The starting design is a 77-residue minibinder against DnaA, the chromosomal replication initiator, from Alphaproteobacteria. It lays its fifth helix along the target, with nonpolar side chains at the center of the contact and charged ones around them. All structures and outcomes here are computed, so every statement about binding is a prediction from a modelled interface.

Target: MSSGEPDPPPRPAQPLFGFPSPAAQWTGLVHGPNNAAALRIAARPEGWATPVLCITGPAKCGLSYLAAAWAVRFDGDLLTAPLLARSGLRGLDALAGRHVAVDDADLVVGRHDEVLLSLINLVASGGGRLLLTAHRAPSQWRSVSPDLKSRLNALPVGEIGPPDDDVLRARLQVAAERRYLRLSPEILNYLVPRLELAYEAVENFMDRLSDAVSEHDRAPSMPLARRVLDRMSEPDDDDDAEG

Starting binder: MKKSSLKRRLGDNPANYERFLRRVMGSDFDSFKEKLEEIDGGGLLKAIISKLKEMDYEDAEVFAFQLKLAVRKLKRR

The predicted pose of the binder on its target:
């Protein structure tokens, strides 16, 4: 019985890494039992009891996508902890009163407590809202500054639980629907055990599948999906090569 | 061995650098670009893109973010 075609992908020149994927959007978030309460709170920043909310969750629960989608939804700014740390205090007052999301916020704590504390103060003092995402609760972040530690211990925390298989499958369906693609159950059953179902990987896969569908003017098929997945799985040793 | 410059990732097409700037700066980039086209026909934007080509990804991201912050300060009134 054939399990499908072998994976003999031709290797044309690969597209340059860095082409933008579709921006995260609030409508792209998959709702499920694991995140419904946290998403309901995040969706209404004007109704937060304090200006800062931290949302935590395990790997693959969608924190990075949530932070990005939230920033887009509320006309705010998205930062990552590395960007914030490298940028430091220079010009940060331009964010006063803005809505801001910081992904992986705990990574700035310890070495860059001053920057995070300043951001909290700037956003809050101007009536903005600050969303922090992290895998661990703020009480577990190892701050050196007593002022920051006090602030972190007082933060309200929303918790997202691990996604079940239904939520993970739905990420594929929602990503396909946003691109006007229909995935057969056969394709879904193939992808679920073989694709990392974090939003970044799902979005990247769907971008590539959508491009391939347009190029061939064909509906998504198992051979096409398999070929796209195999190209994503290949070592990325051509990142430094010229086009 | 070459470093992972932004040029190696994005090539020579100026539109790719505009997409990079827009990803970091959001709508601040579009208003900034419009103003630069009105003032000098886009000459400064071309210079910014030239500078970006030589940066590695992390430095370019910080540069774009600092540009975003500077643009916002100029618009505060």
């Amino acid at each position: 019985m054939s399990s499908g075609e072998p994976d003999p992908p031709p290797r044309p020149a690969q597209p340059l890494f860095g082409f933008p994927s579709p921006a995260a959007q609030w409508t792209g978030l998959v709702h499920g039992p694991n995140n419904a309460a946290a998403l309901r709170i995040a969706a209404r920043p004007e109704g937060w009891a304090t200006p800062v909310l931290c949302i935590t969750g395990p790997a693959k629960c969608g924190l990075s996508y949530l932070a990005a989608a939230w920033a887009v939804r509320f006309d705010g700014d998205l930062l990552t902890a590395p960007l914030l740390a490298r940028s430091g205090l220079r010009g940060l007052d331009a964010l006063a009163g803005r809505h801001v999301a910081v992904d992986d916020a705990d990574l700035v704590v310890g070495r860059h407590d001053e920057v995070l504390l300043s951001l909290i103060n700037l956003v809050a003092s101007g009536g903005g809202r600050l969303l922090l995402t992290a895998h661990r609760a703020p009480s577990q972040w190892r701050s050196v500054s007593p002022d920051l530690k006090s602030r972190l211990n007082a933060l309200p925390v929303g918790e997202i639980g691990p996604p079940d298989d239904d939520v993970l499958r739905a990420r594929l369906q929602v990503a396909a629907e946003r691109r006007y693609l229909r995935l057969s159950p056969e394709i879904l059953n193939y992808l679920v055990p073989r694709l990392e179902l974090a939003y970044e990987a799902v979005e990247n896969f769907m971008d590539r599948l959508s491009d391939a569908v347009s190029e061939h003017d064909r509906a998504p098929s198992m051979p096409l999906a398999r070929r796209v997945l195999d190209r994503m799985s290949e070592p990325d040793d051509d990142d430094d090569a010229e086009g | 061995m070459k470093k992972s410059s932004l040029k190696r990732r994005l090539g020579d097409n100026p539109a790719n650098y505009e997409r990079f700037l827009r990803r970091v700066m959001g709508s601040d980039f579009d208003s900034f670009k419009e103003k630069l086209e009105e003032i000098d026909g886009g000459g400064l934007l071309k210079a910014i893109i030239s500078k970006l080509k030589e940066m590695d990804y992390e430095d370019a991201e910080v540069f774009a973010f600092q540009l975003k912050l500077a643009v916002r300060k100029l618009k505060r009134r």

On that helix, the binder's F65 rests against target L79, L83 and S87, and its L69 against target G91, A94 and L95. Binder D59 forms a salt bridge with target R86, binder K68 and R72 with target D77, and binder K73 and R76 with target D93. Substitutions always refer to the binder.

## L10Y/F65L

L10, in helix 1, grazes target L16 and F17, while F65 sits centrally on helix 5. What happens with L10Y/F65L?

The candidate ranks far worse and cannot be placed reliably on the target. Leucine is hydrophobic but may cover target L79 and L83 less well than a broad ring does. L10Y could also contribute.

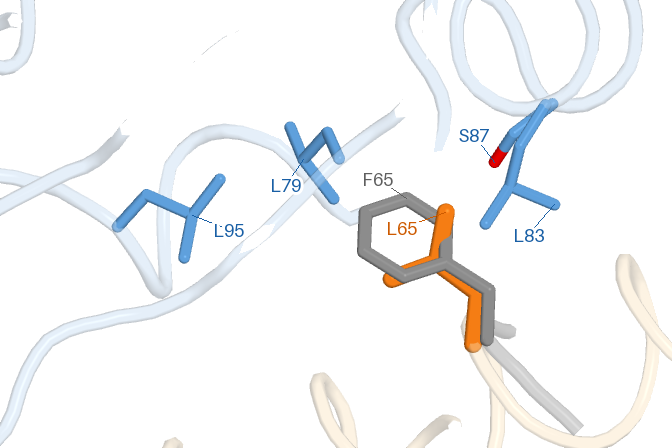
F65L beside target L79, L83, S87 and L95, with the old side chain gray, the new one orange and target residues blue. Here and below, any dashes link polar atoms that lie close in one sampled model; some don't hold up in repeat predictions, and the text doesn't count them.

## K2R/R76L

K2, in a loop, has no lasting target contact. R76, on helix 5, makes a salt bridge and a backbone hydrogen bond to target D93. How does K2R/R76L fare?

Predicted binding is about unchanged, and the starting design stays. The pose shifts, and neither new residue holds a contact. The links from R76 to target D93 appear dispensable, perhaps because exposed polar pairs compete with water.

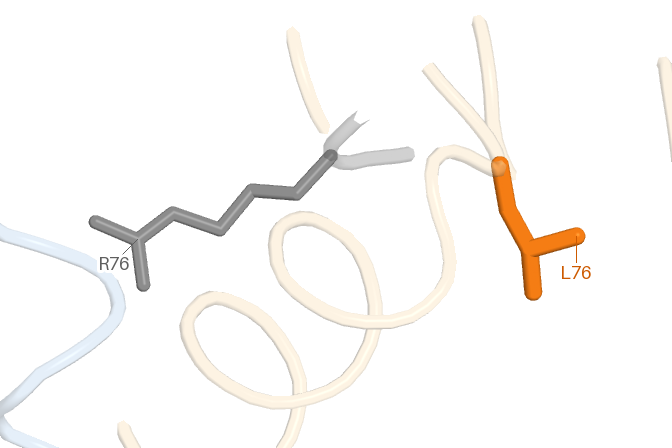
R76L with the old binder laid onto the new pose, and no target residue near enough to draw.

## E58Y/F65K

On helix 5, E58 leans against target R86, and F65 covers target L79 and L83. What does E58Y/F65K do?

It is a far poorer predicted binder, with no dependable pose. Lysine would bring a charge to a leucine surface, a plausible cause, although E58Y is not tested separately.

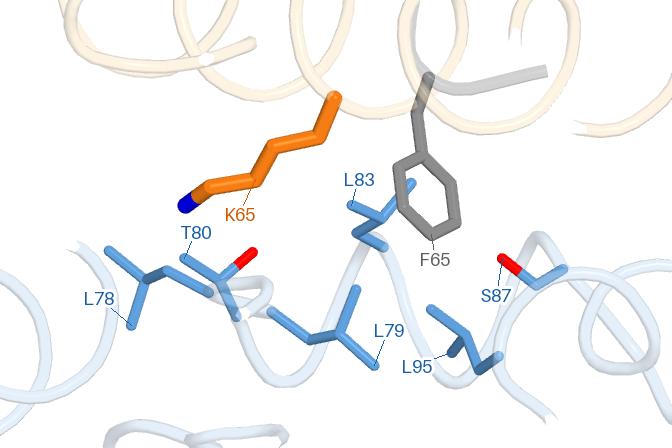
F65K with target L79, L83, S87 and L95.

## R9F/R23Y

R9, in helix 1, only brushes target L16 and F17, and R23, in helix 2, has no regular partner. How does the design respond to R9F/R23Y?

The modelled interface improves, and this becomes the best design so far. In a shifted pose, Y23 lies against target G18 and F19, while F9 just reaches target P10. Binder E61 also meets target L83, though binder K68 fits less closely against target D77. An aromatic ring probably suits the target's nonpolar loop better than arginine, but the credit cannot be divided between the substitutions.

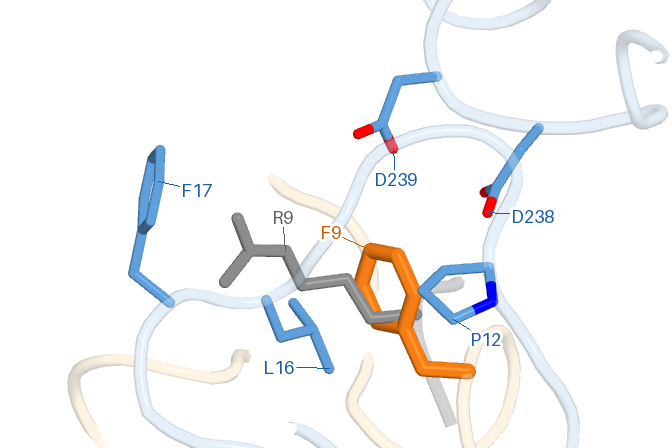
R9F with target P12, L16 and F17.

## Y23L/L69G

Y23 now touches target G18 and F19, and L69 fits against target G91, A94 and L95. What follows from Y23L/L69G?

The candidate ranks far worse, and no convincing pose emerges. Glycine removes a central side chain and tends to destabilize helices, while leucine gives up the ring at the target's loop. Either could be responsible.

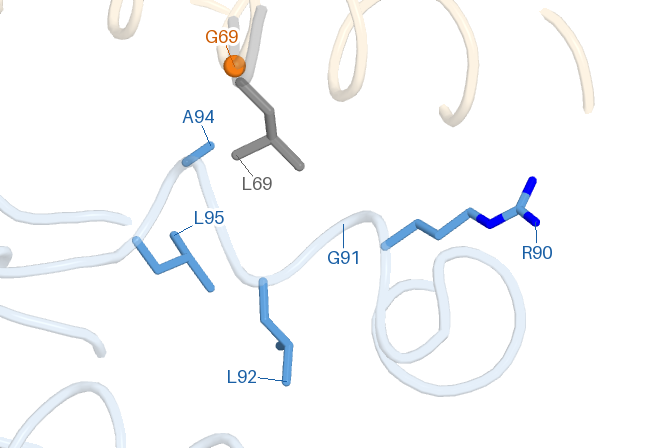
L69G with target G91, A94 and L95.

## E58W/R72I

E58 rests on target R86. R72, farther along helix 5, pairs with target D77 but also presses against the like-charged target R98. What is the effect of E58W/R72I?

The pair is predicted to improve binding and is carried forward. The pose shifts, with W58 against target R86 and I72 against target A94 and R98. Binder D28 gains a salt bridge to target R98, though it also sits near the like-charged target D77. Isoleucine plausibly relieves repulsion while adding nonpolar contact, and tryptophan offers arginine a broad ring to lie on.

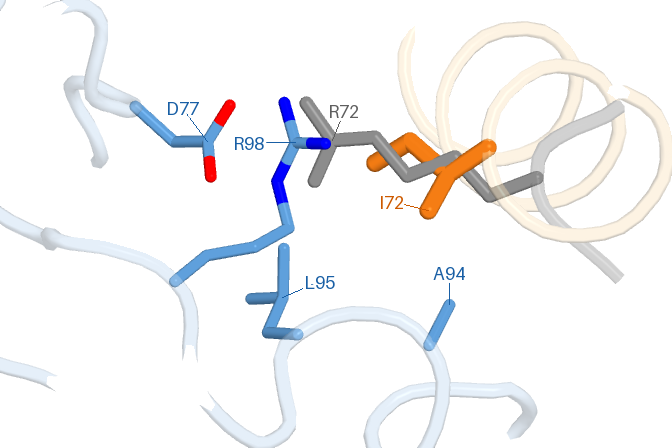
R72I with target D77, A94, L95 and R98.

## Y57F/F65I

Y57, on helix 5, contacts target F17, and F65 still covers target L79, L83 and S87. How does Y57F/F65I compare?

It is a much poorer predicted binder, without a reliable placement. Y57F removes only a hydroxyl, so suspicion falls on the smaller, branched isoleucine. Leucine, lysine and isoleucine at 65 all accompany large setbacks, suggesting that the ring matters, though none is tested alone.

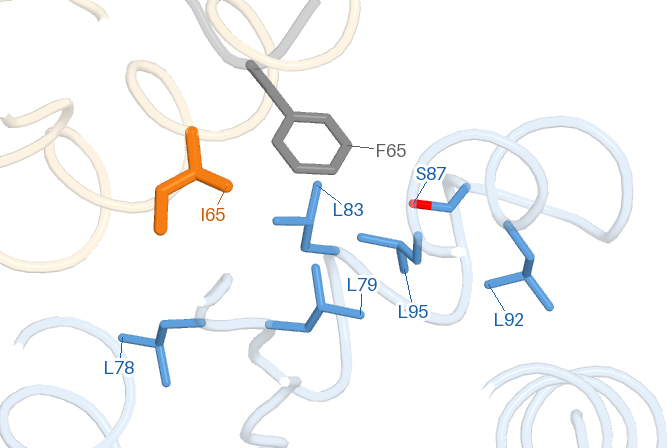
F65I with target L79, L83, S87 and L95.

## I72R/K73A

I72 touches target A94 and R98. Neighboring K73 bridges to target D93 and lies along target A94. Where does I72R/K73A rank?

It ranks far worse. In a shifted pose, R72 regains its salt bridge to target D77 but again crowds target R98, which loses its pairing with binder D28. A73 scarcely reaches target A94 and cannot pair with target D93. Renewed repulsion and the lost salt bridges probably add up.

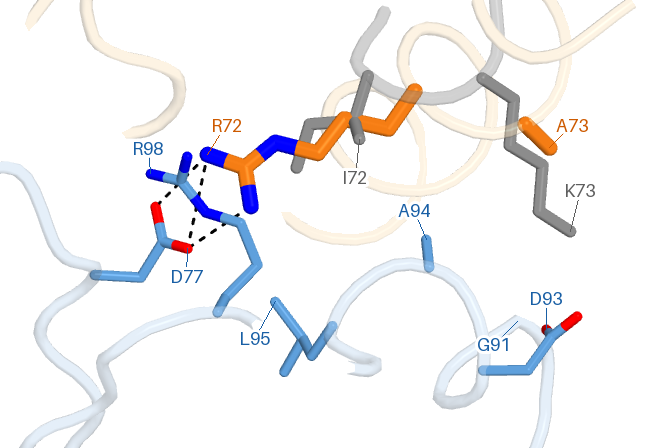
I72R/K73A with target D77, D93, A94 and R98.

## Y23R/K68R

Y23 rests on target F19. K68, on helix 5, lies against target D77 in a salt bridge, close to target R98. What comes of Y23R/K68R?

The modelled interaction gets weaker. R68 keeps the salt bridge but not the close fit, and R23 only skims target S21. As the pose moves, other contacts go, including binder D28 with target R98. The result fits a preference for tyrosine at 23, though K68R may share the cost.

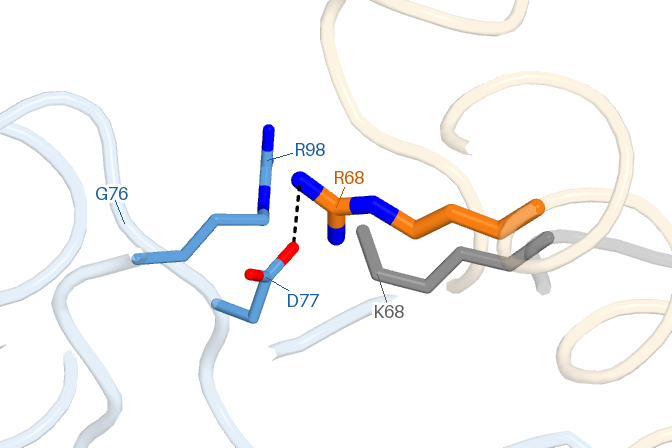
K68R with target G76, D77 and R98.

## S5E/V71Y

Neither S5, in a loop, nor V71, on helix 5, keeps contact with the target. Does S5E/V71Y matter?

The candidate ranks better and becomes the best design so far. Neither new residue has a stable target partner, and binder R19 merely moves its side-chain contact from target P20 to F19. The contacts do not explain the gain.

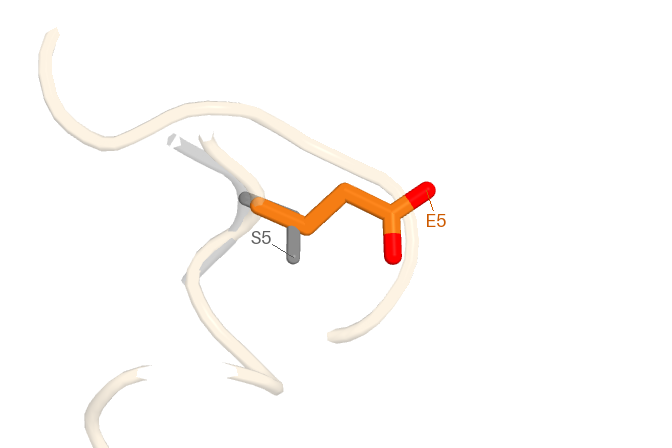
S5E with the old binder laid onto the new pose, and no target residue within drawing range.

## M25F/Q66L

M25, in helix 2, has no persistent contact. Q66, on helix 5, hydrogen-bonds to target S87 and to the backbone of target R90, whose surface it also touches. What does M25F/Q66L change?

It ranks about the same and is not kept. F25 finds no partner, while L66 stays against target R90 without the hydrogen bonds. Those bonds may add little, or nonpolar contact may compensate, including a new one between binder W58 and target P8.

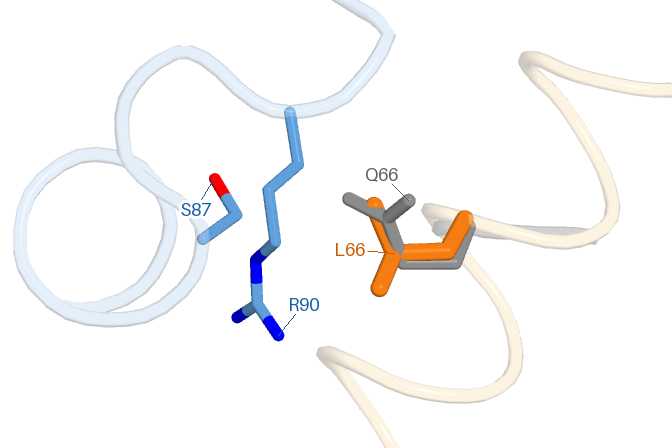
Q66L with target S87 and R90.

## D28Y/I72Y

D28, in helix 3, pairs with target R98 near target D77, and I72 lies against target A94 and R98. How does D28Y/I72Y turn out?

The modelled interface deteriorates. Y28 hydrogen-bonds to target D75 and R98, and Y72 to target D77 and R98 while touching target L95. But the salt bridge is gone, the pose shifts, and binder R19 loses its hydrogen bond to the backbone of target P20. The bulky rings may win local contacts at the expense of the overall fit.

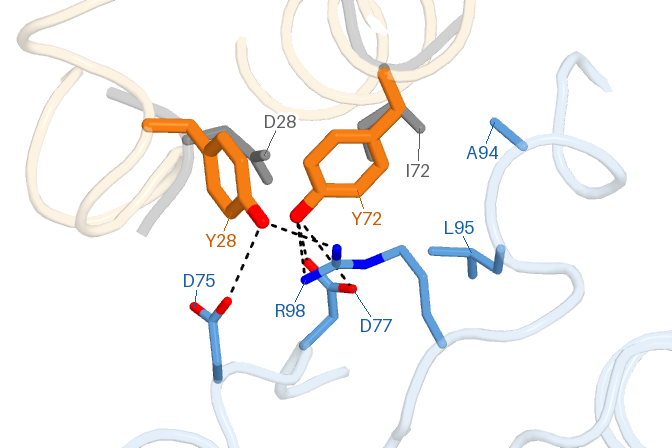
D28Y/I72Y with target D75, D77, A94, L95 and R98.

## S27H/D59W

S27, in a loop, is in marginal contact with target D75 and R98. D59, on helix 5, forms a salt bridge with target R86. What should be expected of S27H/D59W?

The pair is predicted to impair binding. H27 hydrogen-bonds to target R98 and the backbone of target D75 and G76, while W59 lies against target R86 with no charge to offer. Binder R19 and Y23 also lose contacts with the target's loop. These losses seem to outweigh the histidine's new bonds.

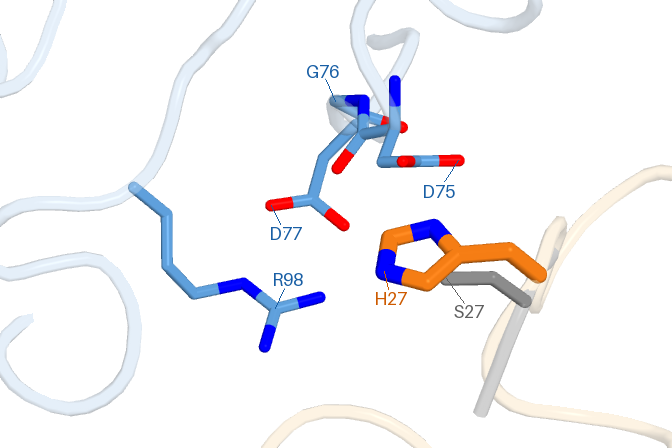
S27H with target D75, G76, D77 and R98.

## D28E/L69Y

D28 pairs with target R98, and L69 nestles against target G91, A94 and L95. What is the result of D28E/L69Y?

The candidate ranks far worse and has no trustworthy pose. D28E preserves the charge, so an oversized tyrosine is the likelier cause. Together with the glycine candidate, this suggests that position 69 needs a side chain of about leucine's size.

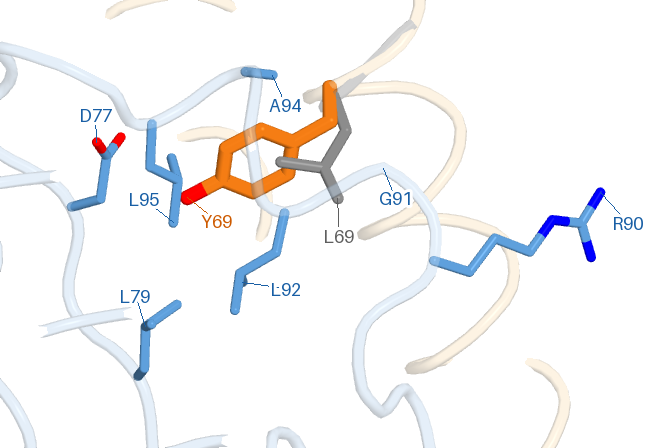
L69Y laid onto the earlier design's pose, with target G91, A94 and L95.

## M1A/I72Q

M1, at the binder's tip, makes no sustained contact, whereas I72 meets target A94 and R98. How does M1A/I72Q perform?

The modelled interaction gets much weaker. A1 has no partner either. Q72 hydrogen-bonds to target D77 and touches target R98, but leaves target A94. The pose shifts, separating binder L10 and F20 from target F19. Arginine, tyrosine and glutamine at 72 all reach for target D77 in place of A94, so a compact nonpolar residue probably seats the helix better.

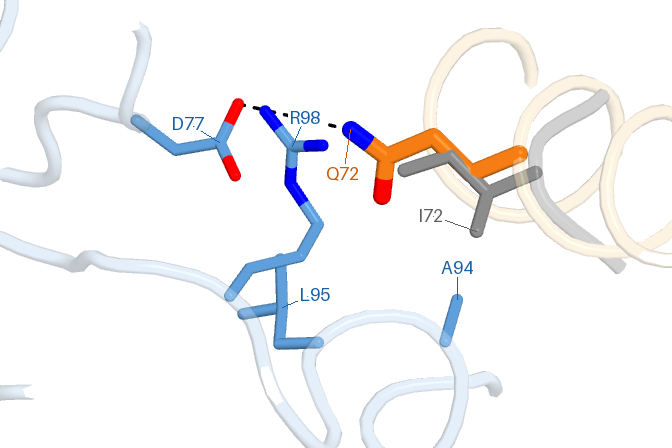
I72Q with target D77, A94, L95 and R98.

## What this target wants

The best design overall carries S5E/R9F/R23Y/E58W/V71Y/R72I. It ranks far better than the start, and its interface is predicted with confidence.

Final binder: MKKSELKRFLGDNPANYERFLRYVMGSDFDSFKEKLEEIDGGGLLKAIISKLKEMDYWDAEVFAFQLKLAYIKLKRR

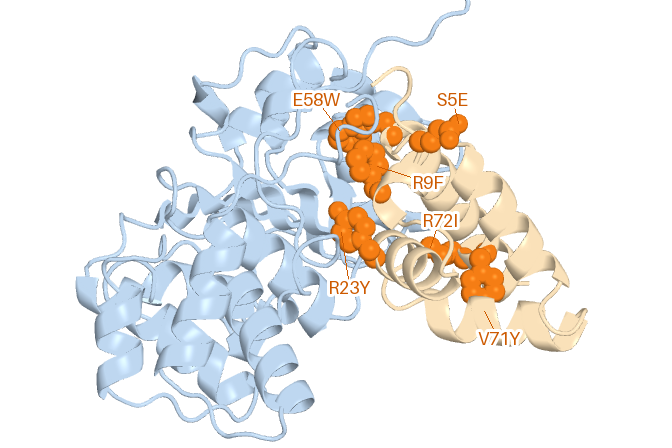
The final complex, with the target pale blue, the binder pale orange and side chains that differ from the start as orange spheres.

The predictions favor a nonpolar center on binder helix 5: phenylalanine at 65 over target L79 and L83, leucine at 69 against target G91, A94 and L95, and isoleucine at 72 beside target A94 and R98. They also favor aromatic side chains toward the target's proline-rich loop. Binder Y23 joins L10, F20 and Y57 around target F19, while binder W58 spans target P9, P10, P12, P82 and R86.

At the rim, the favored designs keep binder D28, D59, K68 and K73 paired with target R98, R86, D77 and D93, respectively. The polar bonds of binder Q66 and R76 look more negotiable.

Because substitutions come in pairs, these individual preferences remain inferences. The predictions argue against removing the ring at 65, greatly shrinking or enlarging 69, placing a positive or polar side chain at 72, and trading the salt bridges at 28 and 59 for bulky rings.